Scientist: The target is a bacterial YcfA family protein: MAIDFFKIRGLTAGEIIGALLADGFVWRKSRRGTSHRRYFHNDGRRVTVAFHGANTTFVPKTLKSMVEEQAGWTEDDLVRLGLMKR

The starting binder is a nanobody, numbered sequentially along its chain: EVQLLESGGGEVQPGGSLRLSCAASGFTYSYSFDSWYRQAPGKQREWVSVIFDNGKTNYAESVKGRFTISRDNAKNTLYLQMSSLRAEDTAVYYCAKYVFYRNGDSEQYWGQGTLVTVKP

Where do they meet?

Colleague: All structures and binding outcomes here are computed, not measured. The binder's Phe33, Trp47, Phe52, Tyr98 and Phe100 cover a target helix that includes Gly14, Ile17, Gly18, Leu21 and Ala22. Its CDR3 loop also reaches the target's Lys29, Arg37, Tyr39, Phe51 and Ala54.

Scientist: If we swap serine 106 to phenylalanine in CDR3, does binding go down?

Colleague: Yes, predicted binding drops. The serine only grazes the target's Trp27, Lys29 and Arg37, and the mutant has no reliable pose. A ring may be too bulky there.

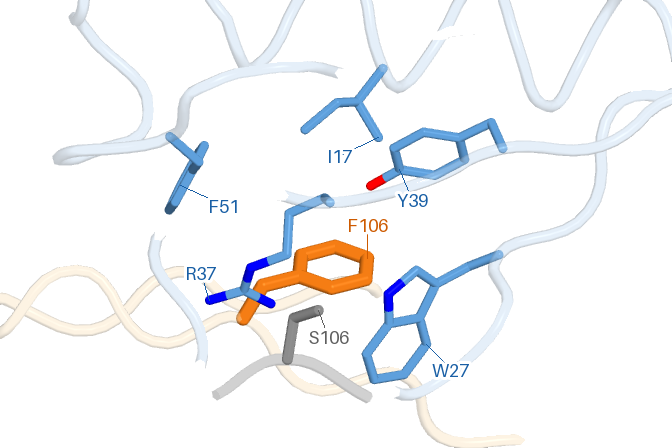
Serine 106 to phenylalanine near the target's Trp27, Arg37 and Phe51, with the old side chain gray, the new one orange and target residues blue. Each close-up shows one of several predicted models, with close polar atoms joined by dashes; the description keeps to bonds found in a majority of the models.

Scientist: Briefly, how does phenylalanine 100 to tryptophan, also in CDR3, change binding?

Colleague: It erodes predicted binding. Phenylalanine nestles against the target's Ile17, Phe51 and Ala54, while the mutant cannot be placed with confidence. This nonpolar patch probably suits the smaller ring.

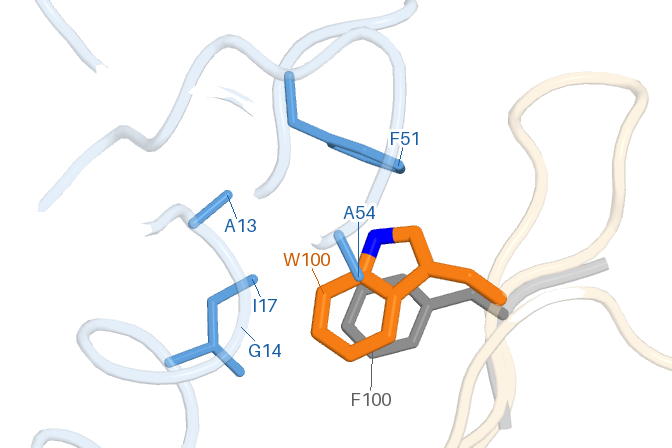
Phenylalanine 100 to tryptophan, with the target's Ile17, Phe51 and Ala54.

Scientist: True or false: phenylalanine 52 to tryptophan, in CDR2, loosens binding.

Colleague: False; it is predicted to bind more tightly and becomes the best design so far. Tryptophan keeps the packing against the target's Glu15 and Gly18 and adds a hydrogen bond to the Gly14 backbone. Its ring NH, which phenylalanine lacks, may explain the gain. Elsewhere, binder Gln44 bonds to target Asn42 and binder Ser106 meets target Phe51, while binder Gly104 loses its backbone bond to target Arg37.

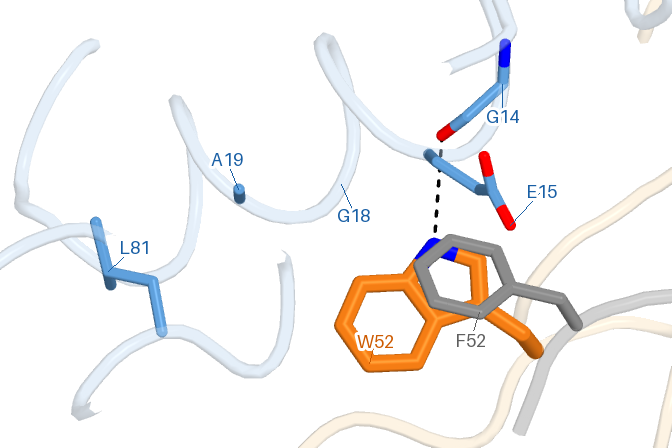
Phenylalanine 52 to tryptophan, with the target's Gly14, Glu15 and Gly18.

Scientist: Does phenylalanine 100 to methionine do anything to binding?

Colleague: Yes, it greatly weakens computed binding. The ring now lies against the target's Gly14, Ile17, Phe51, Gly53 and Ala54, and methionine yields no convincing pose. A flexible chain presumably cannot replace that flat surface.

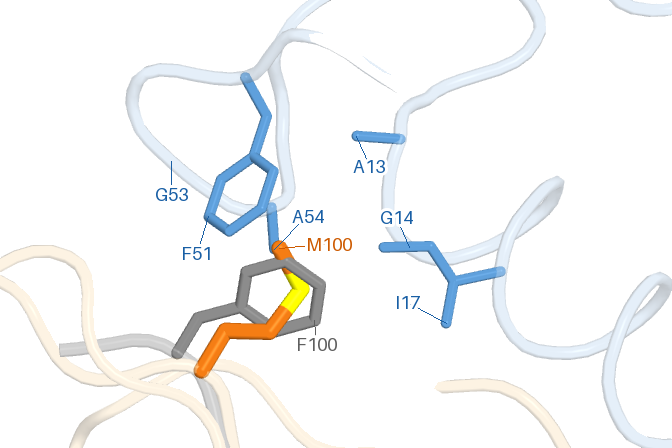
Phenylalanine 100 to methionine, with the target's Gly14, Ile17 and Phe51.

Scientist: Should I worry that glutamate 107 to tryptophan, in CDR3, might wreck binding?

Colleague: No, predicted binding stays about level, though the swap is not kept. Both side chains rest on the target's Trp27, but tryptophan gives up the salt bridge to its Lys29. Either that bridge contributes little or the larger ring compensates.

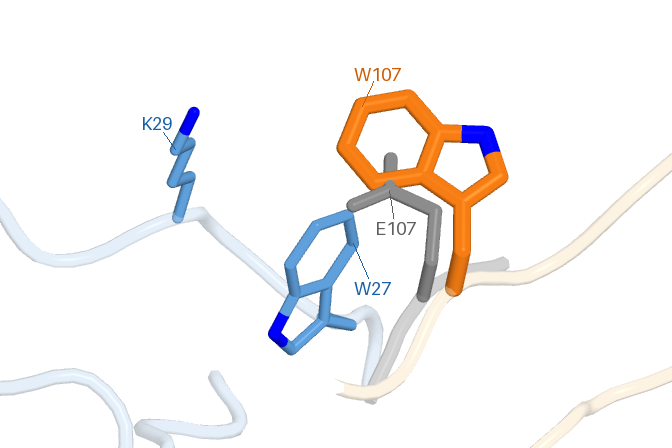
Glutamate 107 to tryptophan, with the target's Trp27 and Lys29.

Scientist: I only want mutants that improve binding. Does tyrosine 31 to phenylalanine, in CDR1, qualify?

Colleague: It doesn't; predicted binding falls sharply. Tyrosine leans on the target's Gly14 and Ala54, and without its hydroxyl the pose becomes uncertain. That hydroxyl shows no bond to the target, so the contacts don't explain the loss.

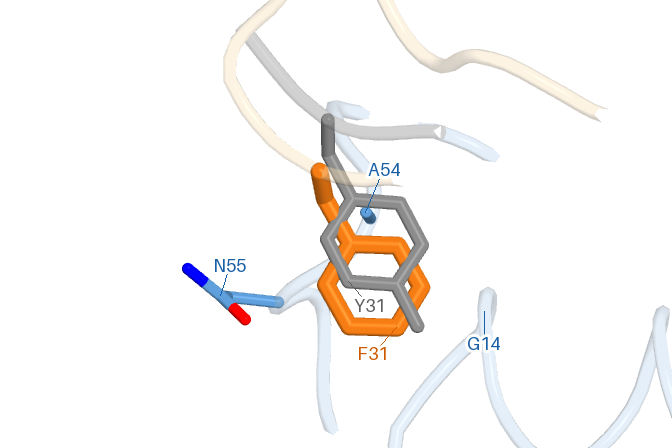
Tyrosine 31 to phenylalanine, with the target's Gly14, Ala54 and Asn55.

Scientist: With serine 106 to tyrosine, does binding go down?

Colleague: Yes, steeply, in the predictions. In the best design so far, serine hydrogen-bonds to the target's Arg37 and touches its Phe51. Tyrosine gives no dependable pose, suggesting that keeping a hydroxyl cannot offset the bulk.

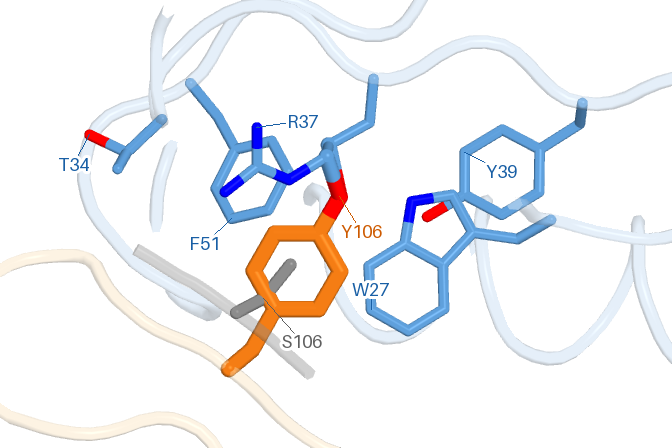
Serine 106 to tyrosine, with the target's Trp27, Arg37 and Phe51.

Scientist: What does serine 106 to alanine do?

Colleague: It leaves modelled binding about as is, so serine stays. Alanine loses the bond to the target's Arg37 and only brushes that residue, Trp27 and Phe51, while binder Lys56 gains a salt bridge to target Glu15. Small size seems to matter more here than the hydroxyl.

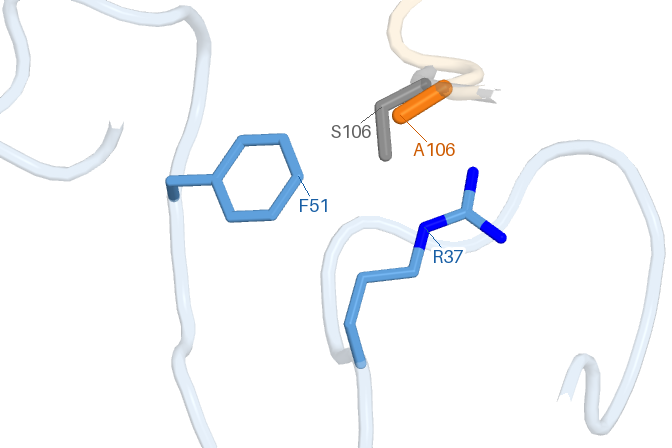
Serine 106 to alanine, with the target's Arg37 and Phe51.

Scientist: True or false: the serine 106 to tryptophan mutant binds less tightly than the best design so far.

Colleague: True, it is predicted to bind far less tightly. Serine fits beside the target's Arg37 and Phe51, whereas tryptophan leaves the pose unresolved, again probably through crowding.

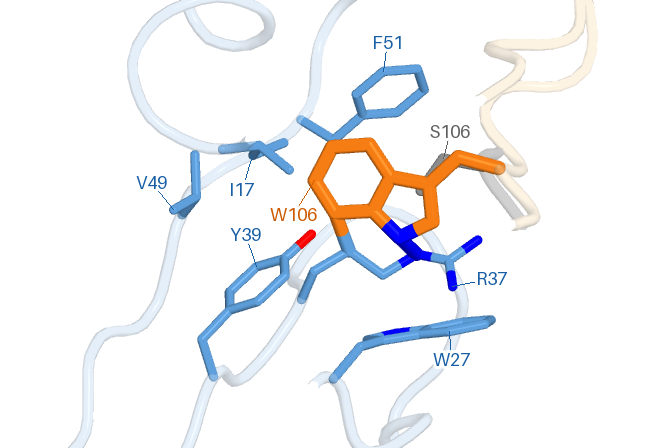
Serine 106 to tryptophan, with the target's Arg37, Tyr39 and Phe51.

Scientist: Does tryptophan 52 to glycine make any difference?

Colleague: Yes, it greatly strengthens predicted binding, making this the best design so far. Glycine gives up tryptophan's contacts with the target's Gly14, Glu15 and Gly18 and makes no lasting ones itself. The pose shifts, bringing the binder's Tyr37, Trp47 and Val50 onto the target's Val26, Gly24 and Ala22, respectively. Meanwhile binder Tyr31 leaves target Ala54, binder Phe33 leaves target Ile17, and binder Gln44 loses its bond to target Asn42. Removing the ring may let the whole binding face settle more favorably.

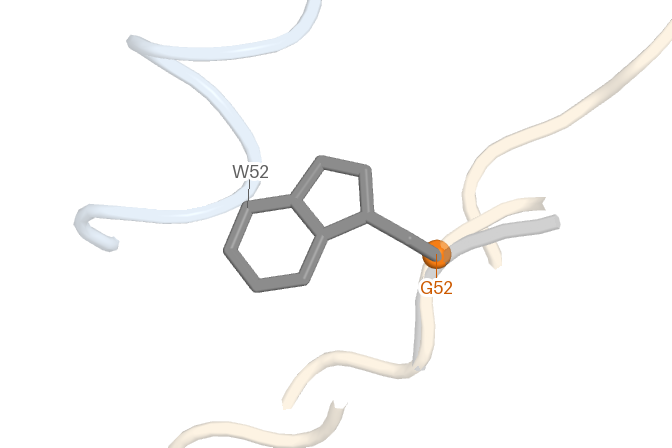
Tryptophan 52 to glycine, with the old binder laid onto the new pose.

Scientist: I'm worried that asparagine 58 to valine, in CDR2, might spoil binding. Should I be?

Colleague: Yes, binding is predicted to worsen severely. Asparagine now hydrogen-bonds to the backbone of the target's Ala22. Valine's side chain cannot make that bond, which may be why no clear pose emerges.

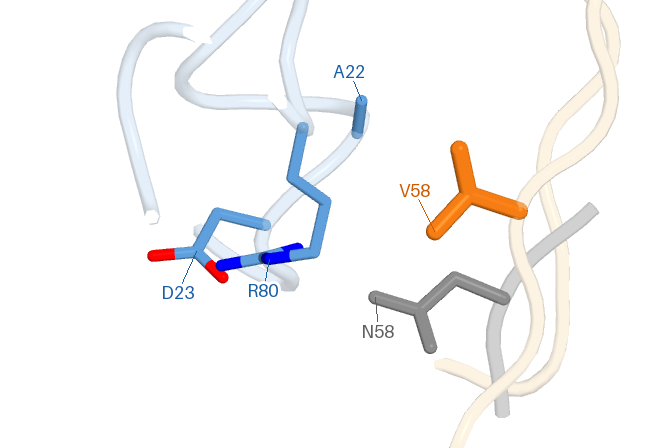
Asparagine 58 to valine, with the target's Ala22, Asp23 and Arg80.

Scientist: Does phenylalanine 100 to glutamine qualify as an improvement?

Colleague: It doesn't; computed binding plunges. The ring still covers the target's Gly14 and Ile17 after the shift, and the mutant has no trustworthy pose. A polar amide is probably a poor partner for that surface.

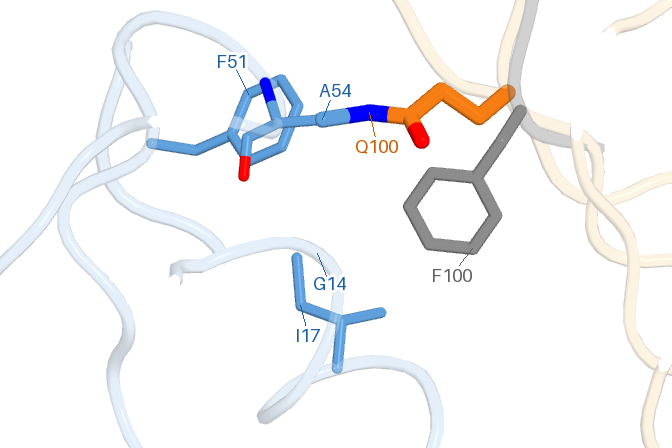
Phenylalanine 100 to glutamine, with the target's Gly14, Ile17 and Phe51.

Scientist: After valine 50 to tryptophan, in CDR2, does binding drop?

Colleague: Yes, a large drop is predicted. Valine sits against the target's Leu21 and Ala22, while the mutant's placement is uncertain. There is likely too little room against the helix for tryptophan.

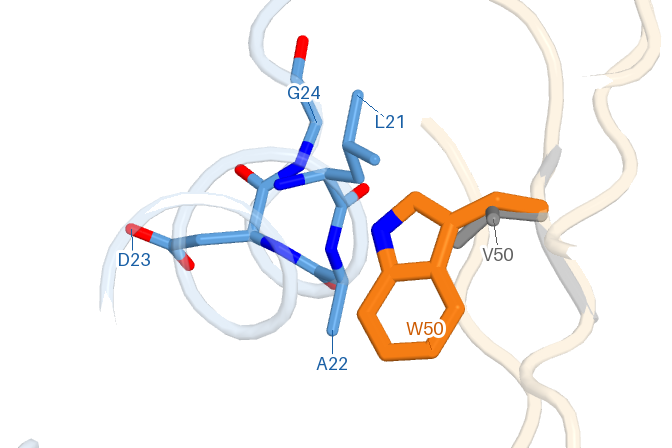
Valine 50 to tryptophan, laid onto the earlier design's pose, with the target's Leu21 and Ala22.

Scientist: Briefly, how does serine 106 to valine change binding?

Colleague: It badly erodes predicted binding. Serine now bonds to the target's Arg37 through both backbone and side chain, and valine gives no reliable pose. Its branching may disturb those bonds. Alanine is tolerated before the shift, but the hydroxyl could matter more now.

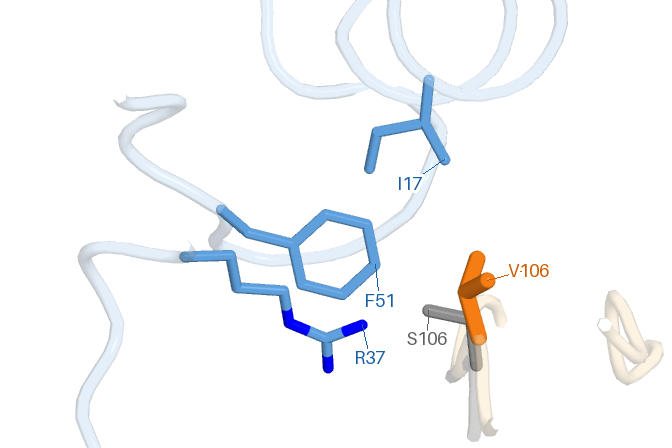
Serine 106 to valine, with the target's Ile17, Arg37 and Phe51.

Scientist: True or false: glycine 104 to glutamate, in CDR3, loosens binding.

Colleague: False; predicted binding tightens, and this becomes the best design so far. Glutamate keeps glycine's backbone-to-backbone bond with the target's Ala54, lies along that loop from Gly53 to Asn55, and hydrogen-bonds to Asn55. Binder Asp105 also gains a salt bridge to target Arg37. The benefit plausibly comes from reaching a surface that glycine leaves uncovered.

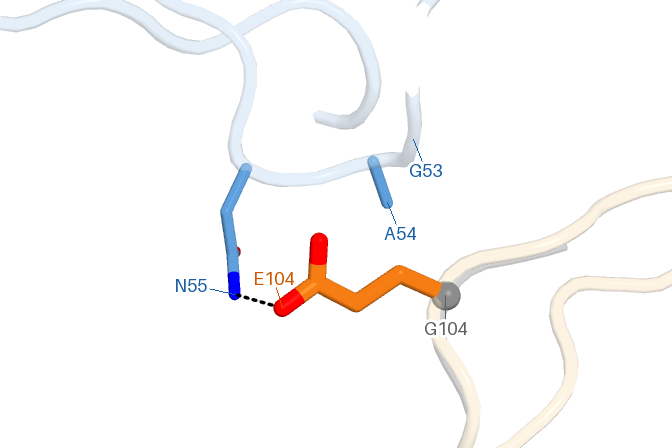
Glycine 104 to glutamate, with the target's Gly53, Ala54 and Asn55.

Scientist: Does asparagine 58 to arginine affect binding at all?

Colleague: Yes, it weakens predicted binding, so asparagine stays. Arginine trades the backbone bond with the target's Ala22 for a salt bridge to its Asp23, but comes close to its positively charged Arg80. Repulsion and the lost bond may outweigh the bridge.

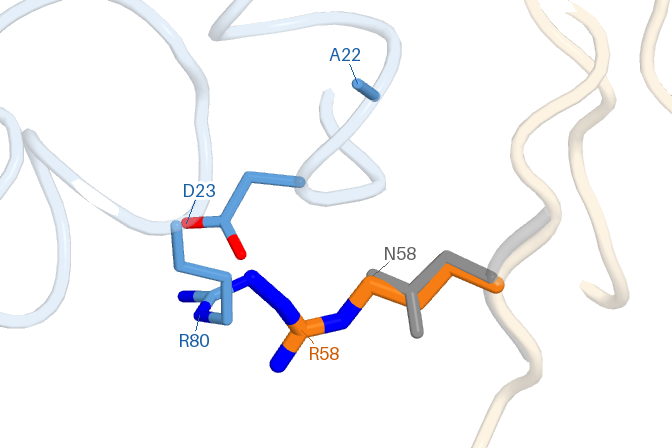
Asparagine 58 to arginine, with the target's Ala22, Asp23 and Arg80.

Scientist: Which design is best overall?

Colleague: The one that differs from the start by Gly52 and Glu104, with a confident modelled interface and far better predicted binding: EVQLLESGGGEVQPGGSLRLSCAASGFTYSYSFDSWYRQAPGKQREWVSVIGDNGKTNYAESVKGRFTISRDNAKNTLYLQMSSLRAEDTAVYYCAKYVFYRNEDSEQYWGQGTLVTVKP

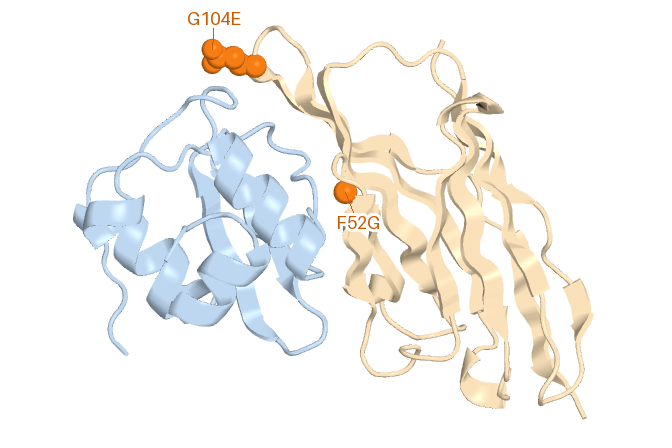
The whole final complex, with the target pale blue, the binder pale orange and side chains that differ from the start as orange spheres.

Scientist: What does this target want from a binder?

Colleague: The predictions favor nonpolar cover for its helix from the binder's Phe33, Val50, Tyr98 and Phe100, with Tyr98 also bonding to target Arg37 and Tyr39. In the framework, Tyr37 and Trp110 rest on target Val26, and binder Trp47 on target Gly24.

Around that core, they favor well-placed polar groups: binder Asn58 for the target's Ala22 backbone, Glu104 for its Asn55, and Asp105 and a small Ser106 for its Arg37. Binder Glu107 and Gln108 lie against target Trp27, with tryptophan tolerated at 107 in the earlier pose.

On the binder, they prefer glycine over a ring at 52, phenylalanine over tryptophan, methionine or glutamine at 100, and, at least before the shift, tyrosine at 31. They disfavor tryptophan at 50, valine or arginine at 58, and aromatic side chains or valine at 106.